# Fitting a nanobody to a bacterial antitoxin domain

How can a binder cover exposed aromatic and aliphatic side chains while also satisfying the polar groups beside them? That is the problem posed by this patch of helices and loops on a bacterial antitoxin Xre/MbcA/ParS-like toxin-binding domain-containing protein.

Target sequence: MINNAISDSLINNFLGLFTDTGEVKIEETRNFLSLSKVELASAFGLSQDQIREERMAAKTKERFAELATALEYVAETFDGDKTKTSFWLNTPNPNFGGATPKSLIIKGRYQKLLKFILAAKQGY

Starting nanobody: QVQLQESGGGLVQAGGSLRLSCAASGSTLSDSAMGWYRQAPGKEREFVATISNPDSIEYADSVKGRFTISRDNAKNTVYLQMNSLKPEDTAVYYCAVGDLSGSSPLGLTVYWGQGTQVTVSS

Folding the sequences together gives this model.
């Protein structure tokens, strides 16, 4: 289990989106989502230069950690099943007006997705 | 129960085309996502494409511009048109249907077909 900065809580790291010390792995997160670098940068309102790990601001790293945390929580719900997690992200969802969770990420709405996942894990 | 039957796989030379079909039967599927995943030997099953309606289509980056997913709701059938095939496209292709049923907001049941082999020779 890995402590993360968003909730100061442990995550299971089923998707491997965090290092052993709790730092987000941005390239692994992008690859899991099947996004190009252009798409990921655009989704966060950033240039491609701003998403390079050696130049990334601390606030930007925190935003990516929030996204990765949401993805790890979905994977936890599916007992670490990466394929089910991927399918859920690409399945239209009535809670999002028929949009897919991945489309919310692409549109820069990852915090809406995180809020939904946290509420779902707490049982409403 | 949902049952899925894939067809259209086979052997094709690089640069060629194949069209996969997946007929679904069982419960009402009109609001479900349908999609394609693939698994090469020794690799994890990976996402290829999904469709829920004509304006909700997603592709894996590796197939964008070469593969096209479509569906015929009257026949409960999803198609995958695969053009400009490469040897790295060789895999078993699985049809999938996602159902957002269950007791929790994150509930998902995925139904899988038996798979159809696609082999792309160089």
């Amino acid at each position: 289990m890995i402590n993360n900065a968003i909730s100061d809580s442990l995550i299971n790291n089923f998707l491997g989106l965090f290092t052993d010390t709790g730092e987000v792995k941005i390239e692994e997160t992008r690859n899991f989502l099947s996004l190009s670098k252009v798409e990921l940068a655009s989704a966060f309102g950033l240039s491609q230069d701003q998403i390079r790990e050696e130049r990334m601001a601390a606030k930007t790293k925190e935003r990516f950690a929030e996204l990765a945390t949401a993805l790890e929580y979905v994977a936890e719900t599916f007992d670490g099943d990466k394929t089910k997690t991927s399918f859920w992200l690409n399945t239209p969802n009535p809670n999002f007006g028929g949009a897919t969770p991945k489309s919310l990420i692409i549109k820069g709405r990852y915090q809406k997705l995180l809020k939904f996942i946290l509420a779902a894990k707490q049982g409403y | 129960q949902v049952q899925l039957q894939e067809s259209g796989g086979g052997l094709v030379q690089a640069g060629g085309s194949l069209r996969l079909s997946c007929a679904a039967s069982g419960s009402t599927l009109s609001d479900s996502a349908m999609g394609w995943y693939r698994q090469a030997p020794g690799k994890e099953r990976e996402f290829v494409a999904t469709i829920s309606n004509p304006d909700s289509i997603e592709y894996a980056d590796s197939v964008k511009g070469r593969f096209t997913i479509s569906r015929d709701n009257a026949k409960n059938t999803v198609y995958l048109q695969m053009n400009s095939l490469k040897p790295e496209d060789t895999a078993v292709y699985y049809c999938a249907v996602g159902d957002l049923s269950g007791s929790s907001p994150l509930g998902l049941t995925v139904y899988w077909g038996q798979g159809t082999q696609v082999t792309v020779s160089s």

All structures and effects on binding described here are computed predictions, not laboratory measurements. Numbering is sequential along each chain and follows no antibody scheme. Substitutions are always in the nanobody, whose binding loops are CDR1, CDR2 and CDR3. Each design is made from, and compared with, the best so far, called the parent sequence.

## 1. G98Y and V110T

In CDR3, G98 grazes target F87 and V110 rests against it. What happens when G98Y adds a ring and V110T a hydroxyl?

Result: The design is predicted to bind worse. It has no reliably modelled placement, so contacts cannot explain the loss.

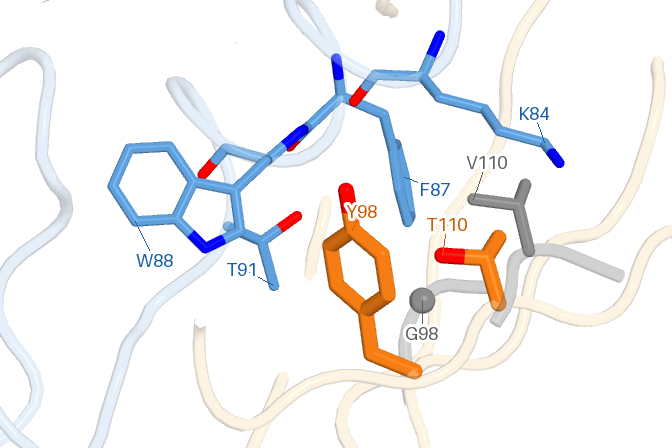
G98Y and V110T near target K84, F87, W88 and T91, with old side chains gray, new ones orange and target residues blue. Here and below, any dashes link polar atoms that lie close in one sampled model; the text counts only contacts that most of the models share.

## 2. S52Y, G98V and P105W

S52 in CDR2 meets target P92, G98 skims F87, and P105 in CDR3 lies against target F116, A120 and Y124. Do the larger side chains of S52Y, G98V and P105W help?

Result: The calculation disfavors them and finds no dependable binding arrangement. Crowding is possible, but no single substitution can be blamed.

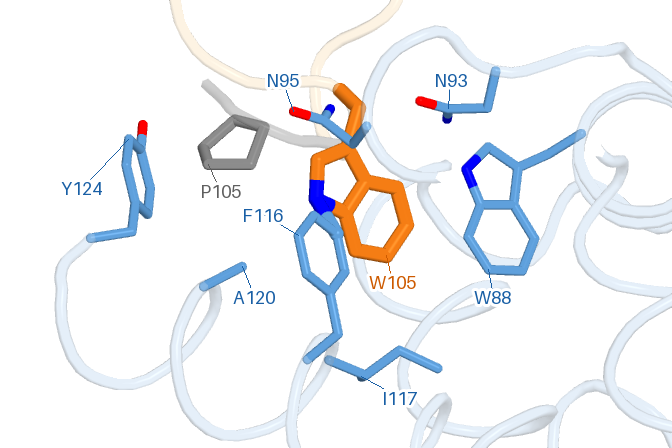
P105W near target W88, F116, A120 and Y124.

## 3. A33I, I57A and G98F

A33 in CDR1 contacts target T91, I57 in CDR2 has no lasting partner, and G98 brushes target F87. How do A33I, I57A and G98F fare?

Result: Predicted binding is worse, and the placement is uncertain. Enlarging G98 is common to the losses so far, though always alongside other changes.

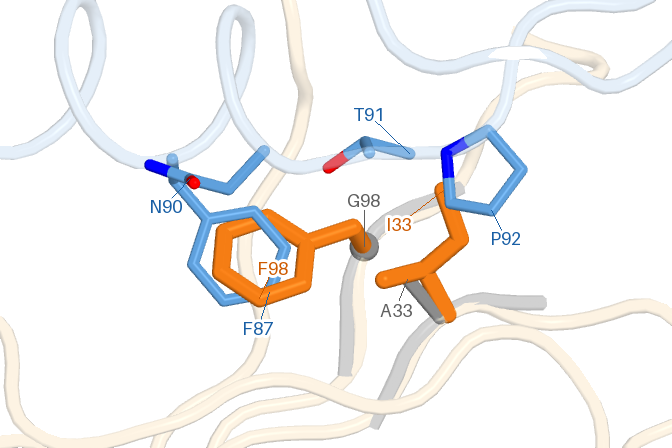
A33I and G98F laid onto the parent's pose, near target F87, N90, T91 and P92.

## 4. A96E

A96, at the base of CDR3, sits against target F87. With target K84 nearby, is the negative charge of A96E welcome?

Result: This substitution is disfavored by the calculation. No trustworthy pose emerges, but burying a carboxylate beside a phenyl ring would plausibly be costly.

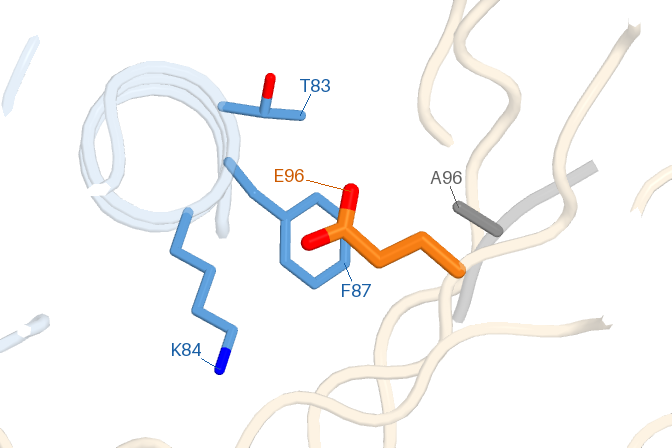
A96E near target T83, K84 and F87.

## 5. S56Q and E58N

In CDR2, S56 just reaches target G98, while E58 lightly touches target N90, T100, K102 and S103. What do the amides of S56Q and E58N offer?

Result: The pair is predicted to bind better and enters the parent sequence. Q56 hydrogen-bonds to target T100, and N58 to target N90 and K102. A like-charge encounter between binder D61 and target E39 also disappears. Better polar pairing probably helps, though the credit cannot be divided.

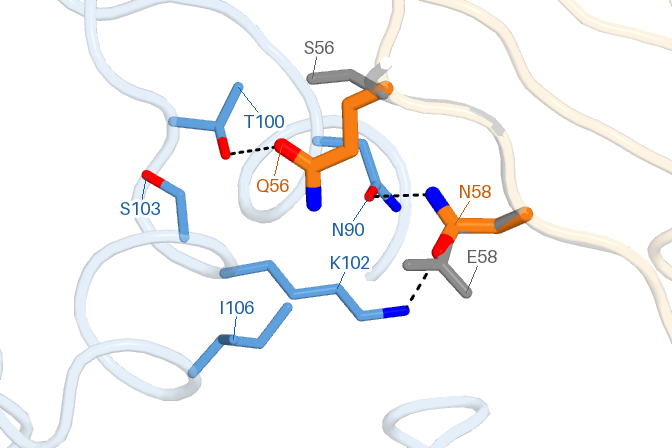
E58N and S56Q near target N90, T100 and K102, with the old binder laid onto the new pose.

## 6. Y59H and L108M

Y59 in CDR2 hardly meets target S34, whereas L108 in CDR3 nestles among target F78, K84, F87 and W88. What follows from Y59H and L108M?

Result: The calculation strongly favors this design, and both substitutions are kept. H59 remains peripheral, while M108 retains leucine's partners and adds target T91. Flexible, unbranched methionine may fit the aromatic cluster better, although its effect is not isolated.

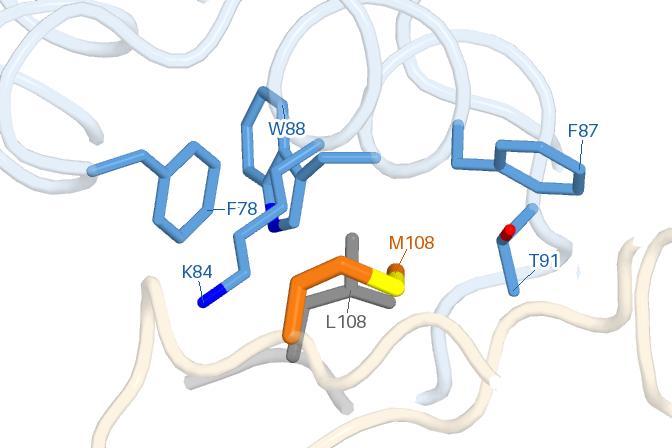
L108M among target F78, K84, F87, W88 and T91.

## 7. A33T, N53T and G98A

A33 now rests on target F87 and T91. N53 in CDR2 grazes target P92, as G98 does F87. Do A33T, N53T and G98A improve the fit?

Result: The design is predicted to bind far worse. T33 contacts target T91 and P92, A98 meets F87, and T53 has no stable partner. Binder Y37 gains hydrogen bonds, but S52 and N58 lose theirs, suggesting that added bulk unsettles CDR2.

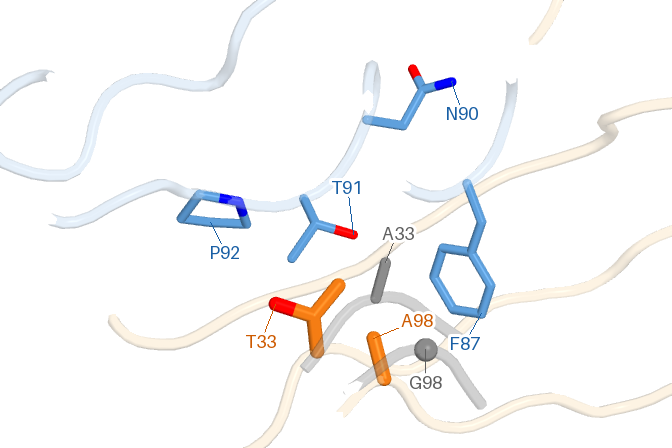
A33T and G98A near target F87, N90, T91 and P92.

## 8. S52L

S52 touches target P92 and hydrogen-bonds to the backbone of target N90. Is S52L, trading a hydroxyl for hydrocarbon, worthwhile?

Result: Leucine is favored by the calculation and joins the parent sequence. It lies against target P92 and P94, whose nonpolar rings probably suit it. The pose also shifts: framework Y37 gains hydrogen bonds to target S86, while N58 loses those gained in design 5, so the benefit may not be purely local.

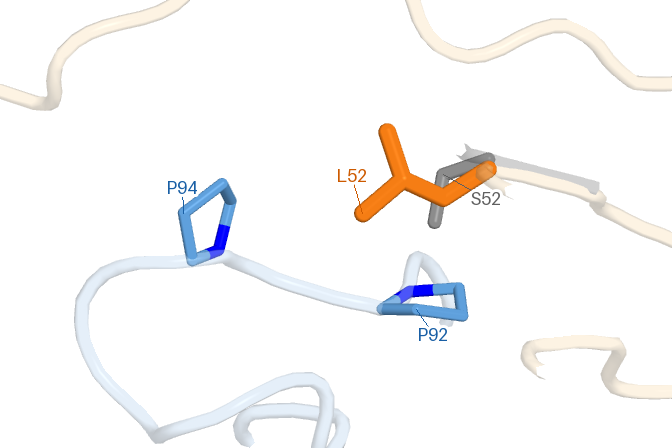
S52L beside target P92 and P94, with the old binder laid onto the new pose.

## 9. G35A

G35 in CDR1 makes only glancing contact with target F87. What does the extra methyl group of G35A do?

Result: Predicted binding is far worse. A35 does press against target F87, but binder T50 loses its packing with F87 and T91, and L106 leaves target F78. Despite gains elsewhere in CDR3, the methyl seems to intrude on space that F87 needs.

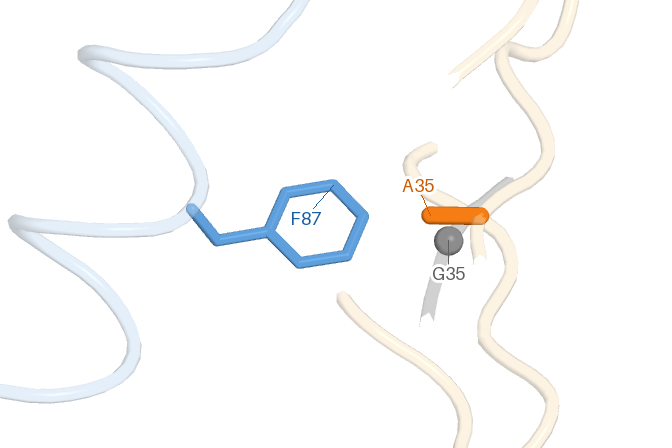
G35A beside target F87.

## 10. Q56A, G98Y and L106F

Q56 now leans on target P92, and G98 skims F87. L106 in CDR3 contacts target V74, T77, F78 and W88, and its backbone hydrogen-bonds to W88. How does the site receive Q56A, G98Y and L106F?

Result: The calculation strongly disfavors them. A56 touches target P92 and G98, Y98 hydrogen-bonds to target W88 and N93, and F106 reaches target F116, I117 and A120. However, Y98 also settles against target F87 and T91, which M108 loses, and F106 lacks the backbone bond. New contacts may be displacing better ones.

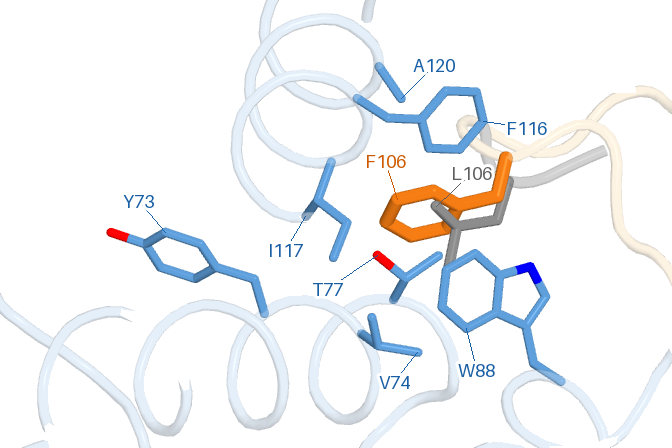
L106F among target V74, T77, W88, F116, I117 and A120.

## 11. L100N and L106P

L100 in CDR3 covers target P94, while L106 occupies the patch around target W88. What comes of the polar L100N and the rigid L106P?

Result: This pair is predicted to bind far worse. N100 finds no consistent partner, and P106 keeps only target T77 and W88. Reduced hydrophobic burial and the missing backbone hydrogen bond are likely causes.

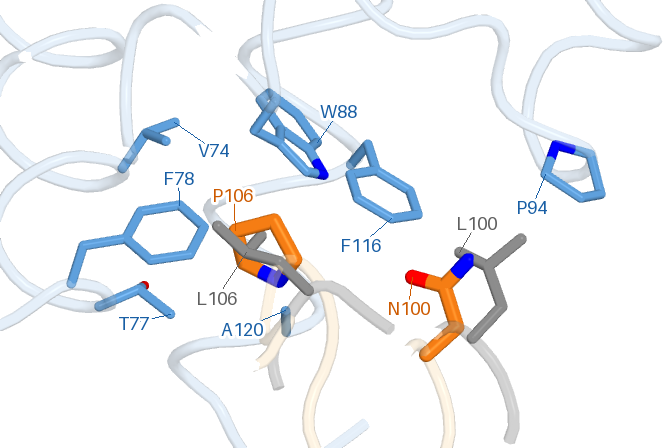
L106P and L100N near target V74, T77, F78, W88 and P94.

## 12. Q56S, N58Y and P105G

Q56 contacts target P92, and N58 now touches target T100 and hydrogen-bonds to the N90 backbone. P105 brushes target T77 and A120. Are Q56S, N58Y and P105G a useful exchange?

Result: They are disfavored by the calculation. S56 meets target P92 and G98; Y58 meets P92, A99 and T100 but lacks the N90 bond. G105 grazes target F78 and W88. In the shifted pose, binder S103 and S104 gain backbone hydrogen bonds, which may not repay the packing lost by T50 and L100.

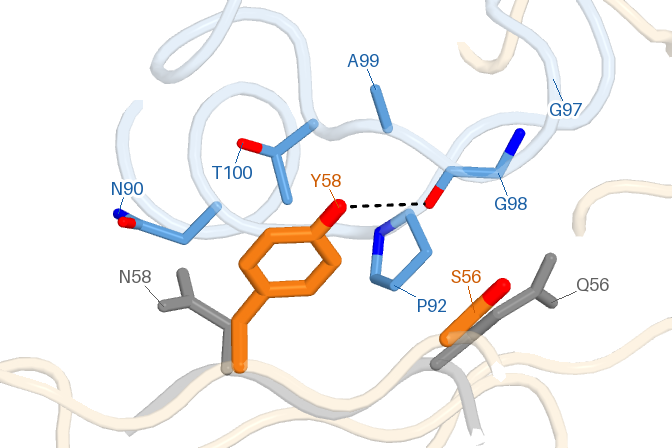
N58Y and Q56S near target N90, P92, G98, A99 and T100.

## 13. A33F, G35P and M108I

A33 and G35 lie at the fringe of target F87, while M108 contacts target F87, W88 and T91. Can A33F, G35P and M108I enclose that ring to advantage?

Result: The design is predicted to bind worse. Each new residue touches target F87, but the pose moves and binder Y37 loses its hold on target S86. Filling this space may push the framework out of position.

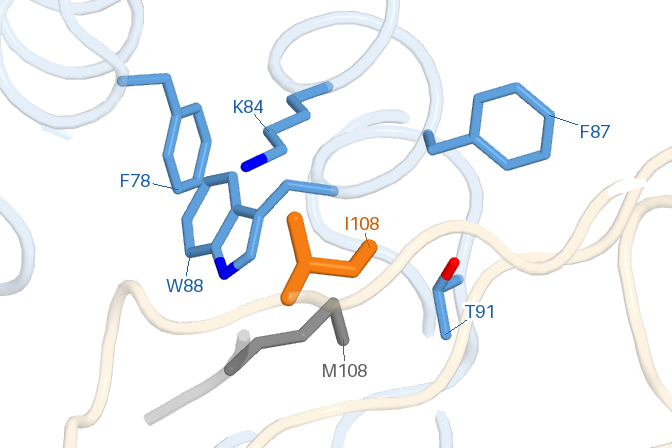
M108I among target F78, K84, F87, W88 and T91.

## 14. A33G, I57T and L100F

A33 lightly touches target F87 and T91, I57 grazes target P92, and L100 rests on target P94. What is the net effect of A33G, I57T and L100F?

Result: Predicted binding is better, and all three pass into the parent sequence. F100 spans target T91, N93 and P94, G33 stays marginal, and T57 has no regular contact. Binder T50 gains packing with target N90, while M108 loses T91. The broad ring plausibly covers the loop better, though the other substitutions may contribute.

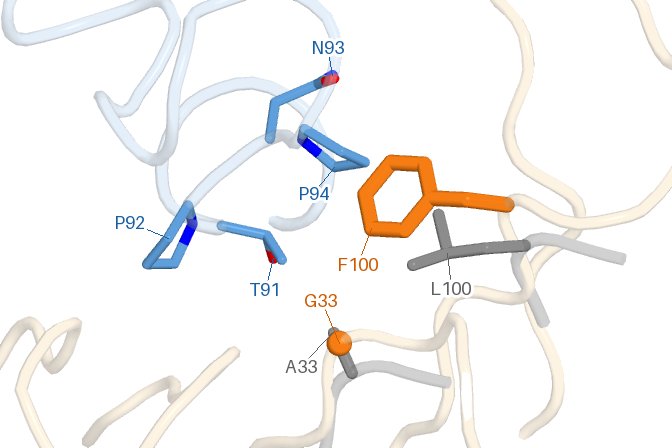
L100F and A33G near target T91, P92, N93 and P94.

## 15. G35Y and T50P

G35 skims target F87. T50 in CDR2 lies against target F87, N90 and T91 and hydrogen-bonds to the N90 backbone. How do G35Y and T50P compare?

Result: The calculation disfavors them by a wide margin. Y35 takes over threonine's partners and its hydrogen bond, while P50 disengages. The pose shifts and binder Y37 loses target S86, so recreating contacts from another position apparently carries a cost.

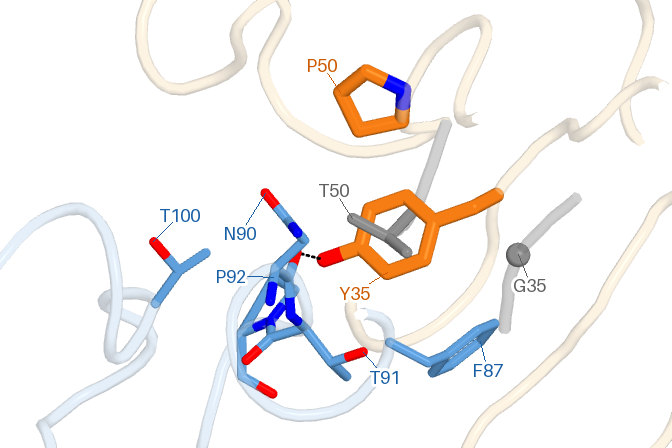
G35Y and T50P near target F87, N90, T91 and P92.

## 16. T50N, I51T and S103T

T50 bonds to the target's N90 backbone, neighboring I51 just reaches target P92, and S103 in CDR3 lacks a regular partner. Do the polar substitutions T50N, I51T and S103T suit these positions?

Result: The design is predicted to bind far worse, with no reliable pose to explain why. Losing threonine's fit at 50 or disturbing the fold at 51 are both possibilities.

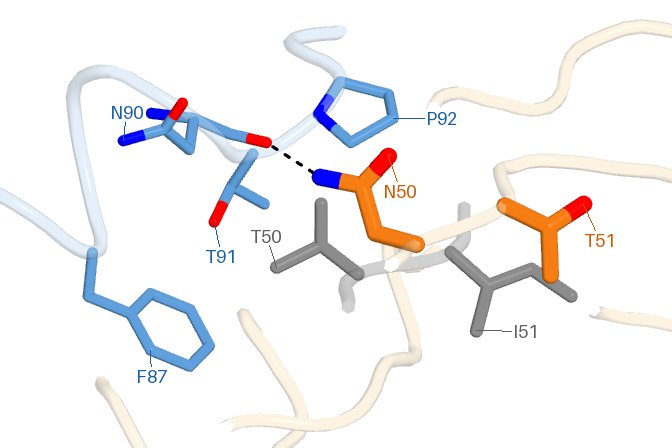
T50N and I51T near target F87, N90, T91 and P92.

## 17. Q56M, A96W and L106T

Q56 contacts target P92 and G98, A96 meets target F87, and L106 touches target V74, T77, F78, W88 and I117. Where do Q56M, A96W and L106T lead?

Result: They are strongly disfavored by the calculation. M56 keeps the same partners. W96 adds target T83 and K84, but framework W112 loses T83, and T106 retains only target T77 and W88. Crowding at 96 and poorer hydrophobic coverage at 106 could both matter.

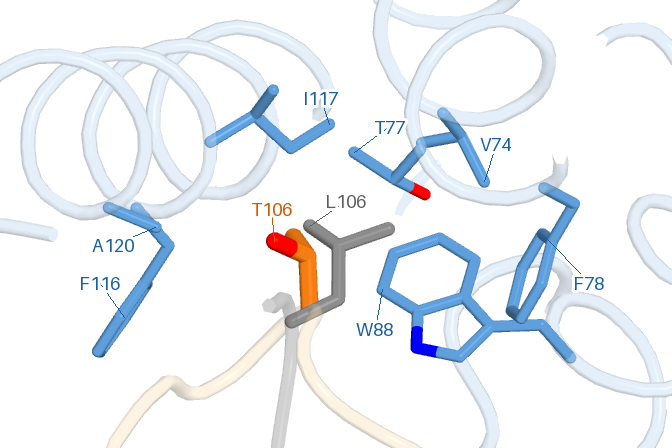
L106T among target V74, T77, F78, W88 and I117.

## What this target wants from a binder

Design 14 is the best overall. It carries A33G, S52L, S56Q, I57T, E58N, Y59H, L100F and L108M, has a confidently modelled interface, and is predicted to bind far better than the starting nanobody.

Final sequence: QVQLQESGGGLVQAGGSLRLSCAASGSTLSDSGMGWYRQAPGKEREFVATILNPDQTNHADSVKGRFTISRDNAKNTVYLQMNSLKPEDTAVYYCAVGDFSGSSPLGMTVYWGQGTQVTVSS

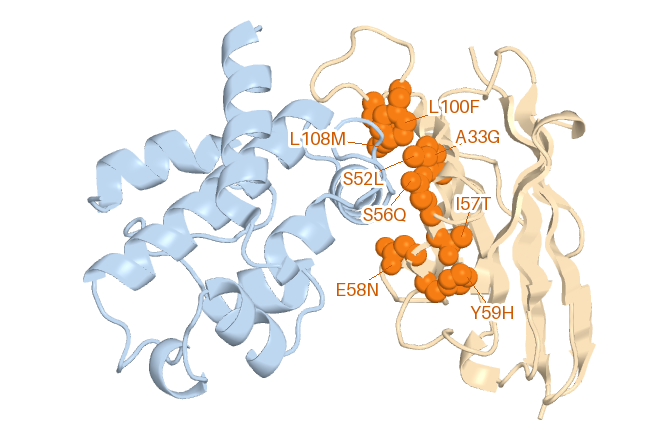
The final complex, with the target pale blue, the binder pale orange and side chains that differ from the start as orange spheres.

On the target's helices, the predictions favor nonpolar coverage of F78, F87 and W88, supplied by binder A96, L106, M108 and V110. The framework contributes too: Y37 hydrogen-bonds to target S86 and the F87 backbone, W112 rests on target T83, and E44 forms a salt bridge with target K82.

Along the target's loop, they favor hydrophobic L52 and F100 over the stretch from T91 to P94. Compact polar T50 and N58 bond to the target's N90 backbone, with Q56 against target P92 and G98. Of the retained substitutions, only S52L is tested alone.

The predictions disfavor even a methyl at binder position 35, and glutamate at 96. With less certainty, since the changes come in combination, they also disfavor enlarging positions 33 and 98 or replacing T50 or L106. Above all, they favor leaving room for target F87, because extra contacts with that ring repeatedly come with losses elsewhere.